# Designing a minibinder for a CheY-like chemotaxis protein

The target is a CheY-like chemotaxis protein from Massilia.

Target sequence: MTKTDNAAKKVILVVEDLPFDAEFTLQALEKFEGSVDVDVARDGWDALVLMKQRHFDLILMDLKMPRMDGFETMILMRGYQLQYDVPLIILTNSDLHTDRERARQLGAVDYVHKSGDLARFRSALQATVEKHMRI

Starting binder: KIRRRESKSLTPEEAIEILAEEMKNMGKEELKTFEKYIKADKDASEGGESIFSAILQIIEKLLQ

Predicted structure:
Amino acid sequence: MTKTDNAAKKVILVVEDLPFDAEFTLQALEKFEGSVDVDVARDGWDALVLMKQRHFDLILMDLKMPRMDGFETMILMRGYQLQYDVPLIILTNSDLHTDRERARQLGAVDYVHKSGDLARFRSALQATVEKHMRI
Amino acid sequence: KIRRRESKSLTPEEAIEILAEEMKNMGKEELKTFEKYIKADKDASEGGESIFSAILQIIEKLLQ
């Protein structure tokens, strides 16, 4: 019992527009029940407004979203100096090395490929969360 | 079950208004840095130009 048992739970922001993708991500995060709360934003606009309103401990964000995609969101996060010291992990189906390099240049610290194999996605996401967030 | 909270979906007009109001609280050097980041990435960007054009117009007005 050396951890601060009364500390507020960590909060993860999930930015994904598709209900299936959001649910798969949340199911993977169930491993951390008791340690995390999750806010869900449906696009970059909603995410930016939430980031102005509260601090997050980890951000999981899709690249392909309507209205405002993940790249545009990261550019505006940088301009507003929002969450700049918070790990941001990209979730994407993209196989393009240029997409991954651009996301890293904009501040992403890791990348999880959304594959058709849900067990592999769950394991990769969980490992990435553990790598970047102390639970 | 982990606790989850869904954000309220905003219209683009509502989102732009909130974000523009936050820019009014930024200092001029912060706004110039913001403008620099957008312009640097716009040169390499694909299809997001109308969003960044709107944001740039707001920044330029605030810097006047």

All structures here are computed, and every verdict on binding is a prediction from a modeled interface, not a measurement.

## L10Y + G48S

The L10Y + G48S variant is classified as affinity-enhancing in the prediction. Binder Tyr10 keeps leucine's contact with target Val49 and also rests against Asp46. Binder Ser48 hydrogen-bonds to target Glu72, which glycine only grazed. Either mutation could be responsible, and both pass into the parent sequence, the design on which later variants build.

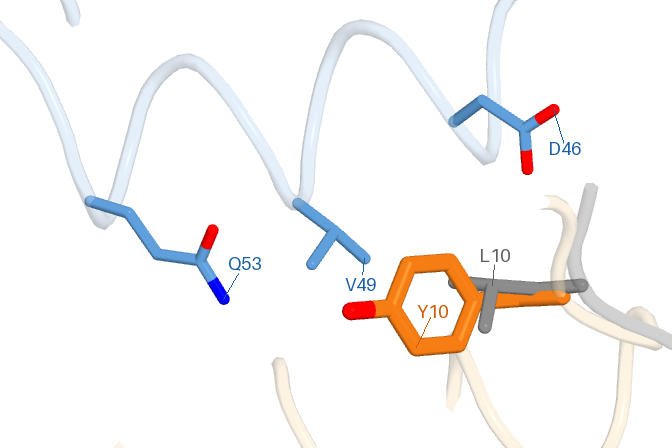
L10Y near target Asp46, Val49 and Gln53, with the old side chain gray, the new one orange and target residues blue. In every panel, a dashed line is a polar contact in that particular model; a bond that most other predictions lack is treated as absent in the text.

## R3F + L19R

With R3F + L19R, the binder is predicted to bind far less readily, and no reliable complex emerges. In the parent sequence, Arg3 pairs its backbone with target Val38, while helix 1 residue Leu19 lies against target Trp45, Leu48, Lys52 and Tyr80. A positive charge in that largely nonpolar site is a plausible culprit, though R3F may contribute. Both are dropped.

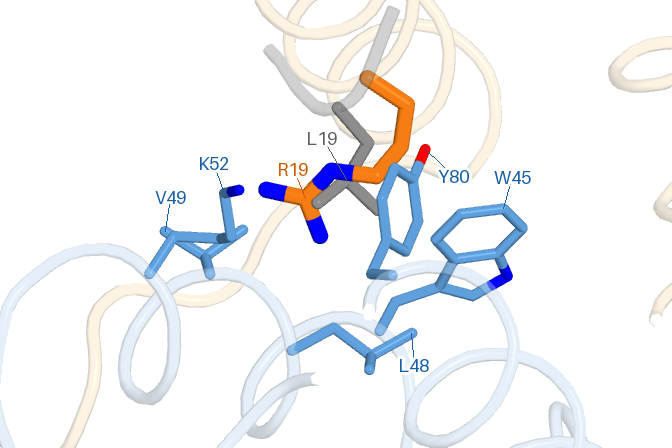
L19R with target Trp45, Leu48, Val49, Lys52 and Tyr80.

## F34L

For the F34L variant, the modeled interface binds worse. Phe34, in binder helix 2, covers target Leu76, Gly79 and Tyr80. The smaller leucine no longer reaches Leu76, suggesting that the ring is needed to span this patch. Phe34 stays.

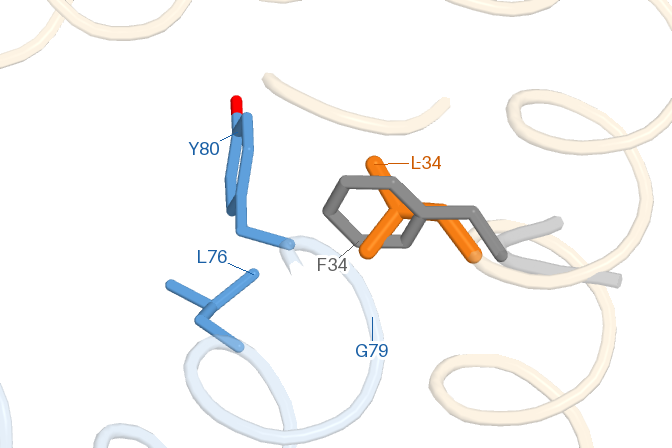
F34L beside target Leu76, Gly79 and Tyr80.

## F34Y

The F34Y mutant is expected to bind far less avidly than the parent sequence and is discarded. Without a dependable pose, we can only infer that the added hydroxyl finds no room, or no polar partner, around target Leu76, Gly79 and Tyr80. Aromatic character alone seems insufficient.

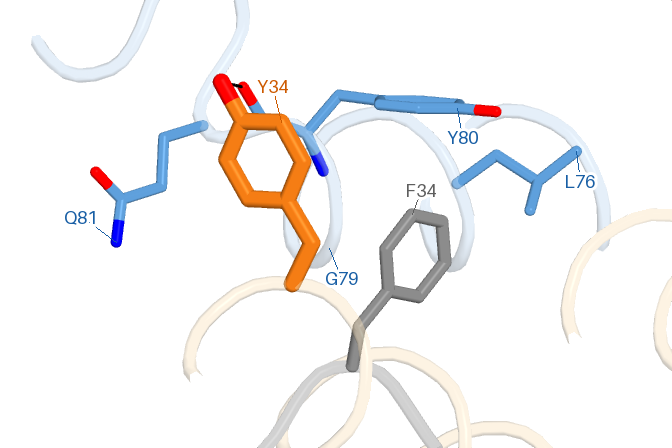
F34Y with target Leu76, Gly79, Tyr80 and Gln81.

## D41N + I51N

Once D41N + I51N is introduced, the design becomes a tighter binder in the prediction. In binder helix 3, Asn51 gives up isoleucine's contact with target Met68 but stays against Trp45 and hydrogen-bonds to Glu72 and the Arg67 backbone. Binder Asn41 still touches target Ile75 but loses aspartate's salt bridge to Arg78. The new hydrogen bonds may outweigh these losses, although neither mutation is tested alone. Both join the parent sequence.

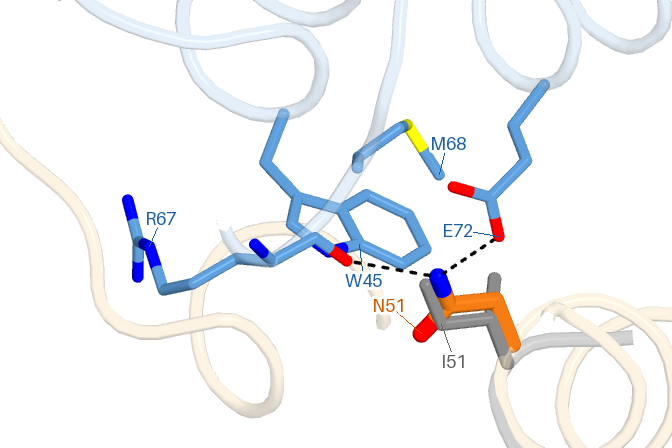
I51N among target Trp45, Arg67, Met68 and Glu72.

## S7D

The computed classification for S7D is affinity-reducing. Binder Ser7 follows a short strand that runs alongside a target strand, and it hydrogen-bonds to the backbone of target Val40. Aspartate hardly reaches Val40, and binder Arg5 and Glu6 lose their hold on it too. The small hydroxyl side chain probably secures the end of this pairing, and it is retained.

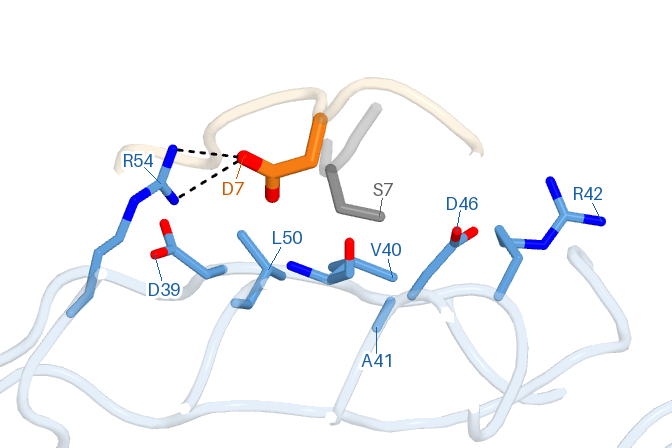
S7D near target Asp39, Val40, Ala41 and Asp46.

## R3K + L19A

Carrying R3K + L19A, the binder is expected to engage the target less readily. Binder Lys3 preserves the backbone bond to target Val38. Ala19, however, loses target Trp45 and Leu48 and only brushes Tyr80, so lost hydrophobic packing is the likelier cause. Neither is kept.

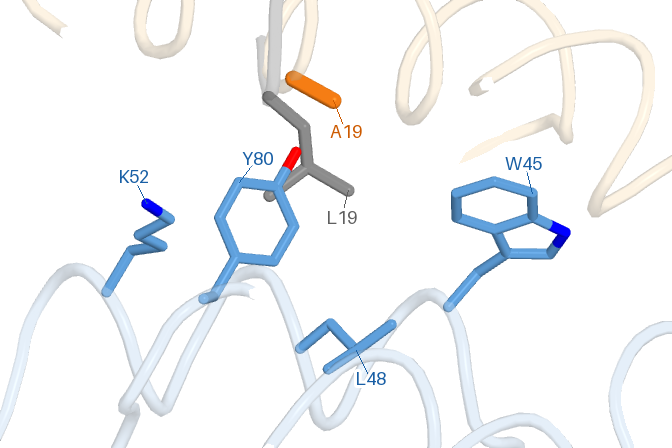
L19A facing target Trp45, Leu48, Lys52 and Tyr80.

## S7N + K8Y

The S7N + K8Y interface is predicted to bind worse. Binder Asn7 trades serine's bonds to target Val40 for contacts with Asp39, Leu50 and Arg54, while Tyr8, like the lysine before it, just skims target Asp46. Binder Arg5 again loses its backbone bond to Val40, echoing S7D and implicating position 7. The parent sequence stands.

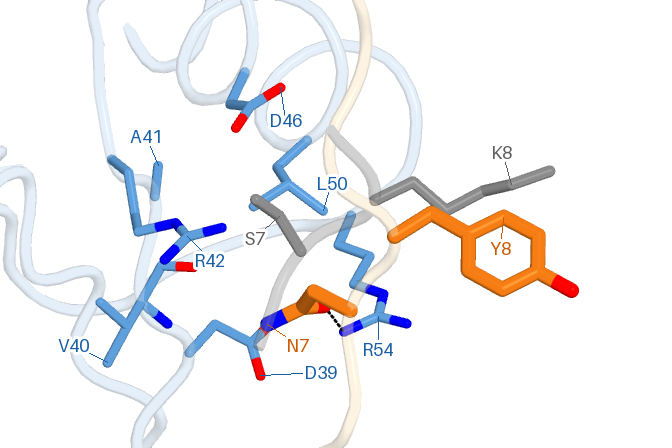
S7N + K8Y near target Asp39, Val40, Asp46, Leu50 and Arg54.

## K1M

The K1M mutant should, by prediction, bind about as avidly as the parent sequence. Binder Lys1 bonds to target Glu33 through its backbone, whereas methionine makes only glancing contact with Glu30 and Glu33. The terminal side chain seems to matter little, and the mutation is not adopted.

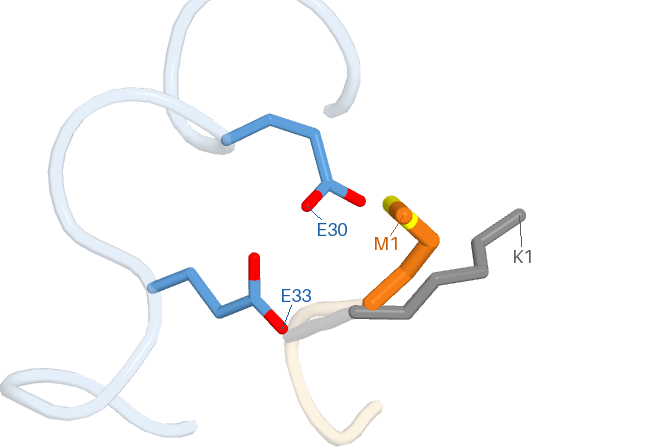
K1M beside target Glu30 and Glu33.

## G47H

Introducing G47H yields a tighter predicted binder, which becomes the parent sequence. Gly47, in the loop before binder helix 3, has no stable contact, and histidine only lightly touches target Met65, Arg67 and Glu72. Elsewhere, binder Ile18 now meets target Lys52, and binder Leu19 meets target Val49. The effect may be indirect, since histidine's own contacts hardly explain it.

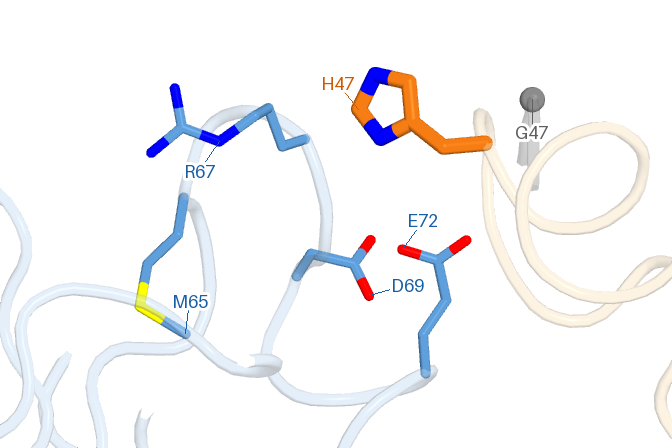
G47H near target Met65, Arg67, Asp69 and Glu72.

## F34L + S45E

F34L + S45E falls in the affinity-reducing class, as modeled. Binder Leu34 again misses target Leu76. In the binder loop, Glu45 gains a salt bridge to target Arg102 but replaces serine's hydrogen bond to Asp69 with a close approach of like charges. Since F34L is unfavorable alone, the effect of S45E remains uncertain. Both are dropped.

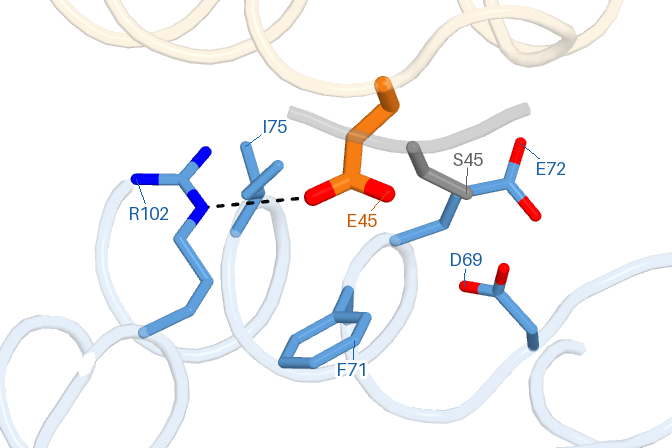
S45E among target Asp69, Phe71, Glu72, Ile75 and Arg102.

## K1M + E6Y

With K1M + E6Y, the binder is computed to bind less readily, so the parent sequence stays. Binder Met1 retains the backbone bond to target Glu33, and Tyr6 lies against target Val40 as glutamate did. The earlier neutrality of K1M points toward E6Y, but the local contacts offer no clear reason.

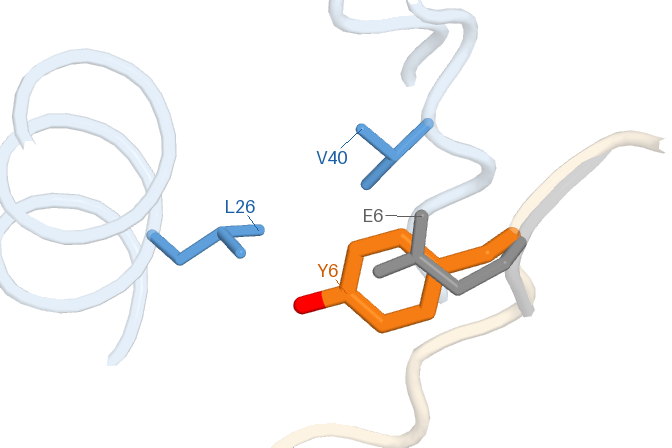
E6Y beside target Leu26 and Val40.

## R4W + M26I

For R4W + M26I, the predicted interface binds worse. On the binder strand, Trp4 keeps target Leu26 and adds Val38 and Val40, but forfeits arginine's salt bridge to Glu23. Binder Ile26 loses methionine's contact with target Tyr80, perhaps because the branched side chain has less reach. Either loss could matter, and neither mutation is kept.

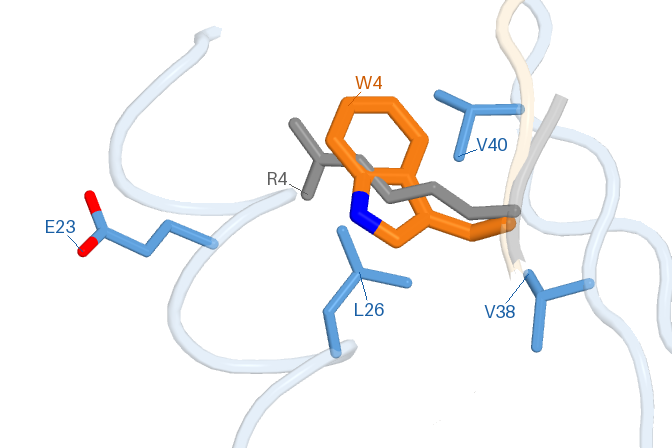
R4W with target Glu23, Leu26, Val38 and Val40.

## L19F + N41V

The L19F + N41V mutant is predicted to bind far less avidly than the parent sequence and is set aside. Binder Phe19 touches the same target residues as leucine, and Val41 still meets target Ile75. However, binder Met26 loses target Tyr80, and binder Ile38 loses target Leu76. The new side chains may shift the helices, though the contacts do not account for so large a drop.

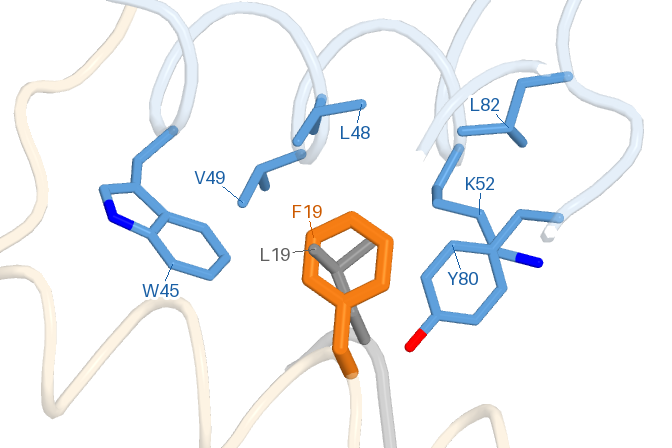
L19F among target Trp45, Leu48, Val49, Lys52, Tyr80 and Leu82.

## R3Y + A15R

Once R3Y + A15R is introduced, the design is expected to be a much weaker binder. Binder Tyr3 maintains the backbone bond to target Val38. In helix 1, Arg15 stays against target Trp45 and forms a salt bridge with Asp43, but approaches the positive Arg67. Binder Tyr10 also loses target Asp46, and binder Pro12 loses target Trp45. Crowding and repulsion where alanine once sat are plausible causes, although R3Y cannot be excluded. Neither is carried forward.

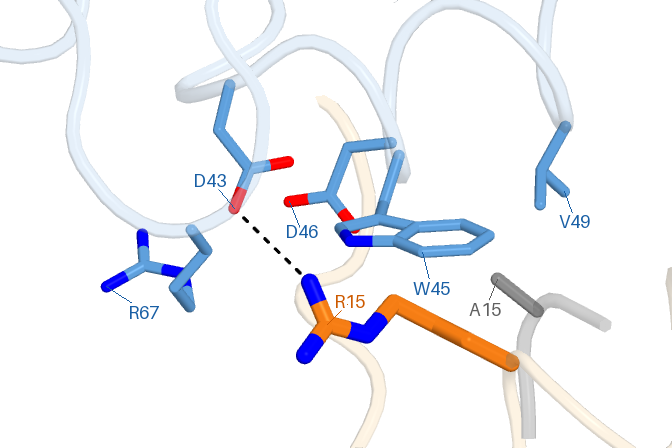
A15R near target Asp43, Trp45, Asp46, Val49 and Arg67.

## I38K + F52E

The prediction classifies I38K + F52E as strongly affinity-reducing, with no trustworthy bound structure. In the parent sequence, Ile38 and Phe52 both press against target Leu76, and Phe52 also touches Ile75 and Glu72. The mutations would put charges on a hydrophobic patch, with Glu52 near the like-charged target Glu72, and might also destabilize the binder's fold. Both are dropped.

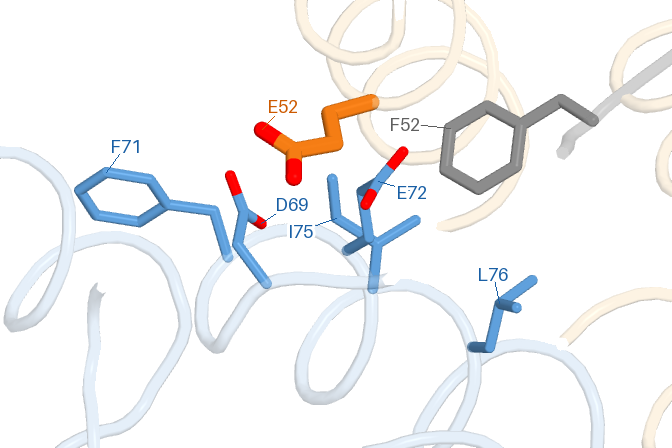
F52E laid onto the parent sequence's pose, with target Asp69, Phe71, Glu72, Ile75 and Leu76.

## The final design

The best design carries L10Y + D41N + G47H + G48S + I51N. Its modeled interface is confident, and it is predicted to bind far better than the starting binder.

Final sequence: KIRRRESKSYTPEEAIEILAEEMKNMGKEELKTFEKYIKANKDASEHSESNFSAILQIIEKLLQ

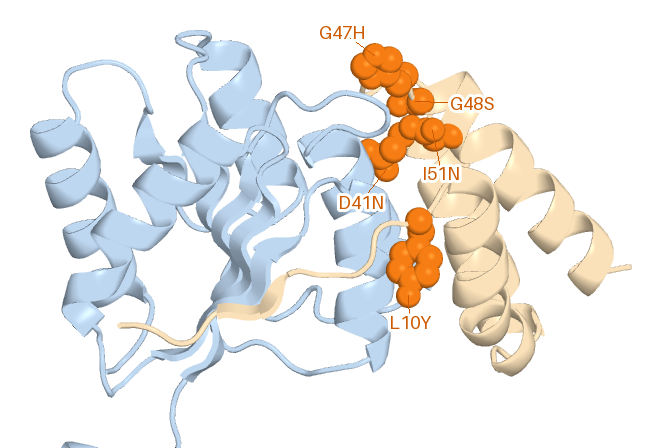
The final complex, with the target pale blue, the binder pale orange and side chains that differ from the start as orange spheres.

## What this target wants

The predictions favor well-fitted nonpolar side chains over target Trp45, Leu48, Val49, Ile75, Leu76 and Tyr80. The clearest case is binder Phe34, which outperforms both leucine and tyrosine. Paired mutations suggest, less directly, keeping Ala15 small, Leu19 medium-sized, and Met26, Ile38 and Phe52 hydrophobic.

Along the target strand at Val38 and Val40, the models favor intact backbone pairing, ending in binder Ser7. Binder Arg4 supplies a salt bridge to target Glu23, and binder Tyr10 covers target Asp46 and Val49.

Near target Arg67, Asp69 and Glu72, the preferred designs use polar side chains with little or no charge: binder Ser45, His47, Ser48 and Asn51. Of these, only His47 is shown to help on its own.

Overall, the predictions argue against placing charges on the hydrophobic surface, resizing side chains that already fit, or loosening the strand pairing. They also caution against pursuing a new salt bridge at the price of nearby like charges.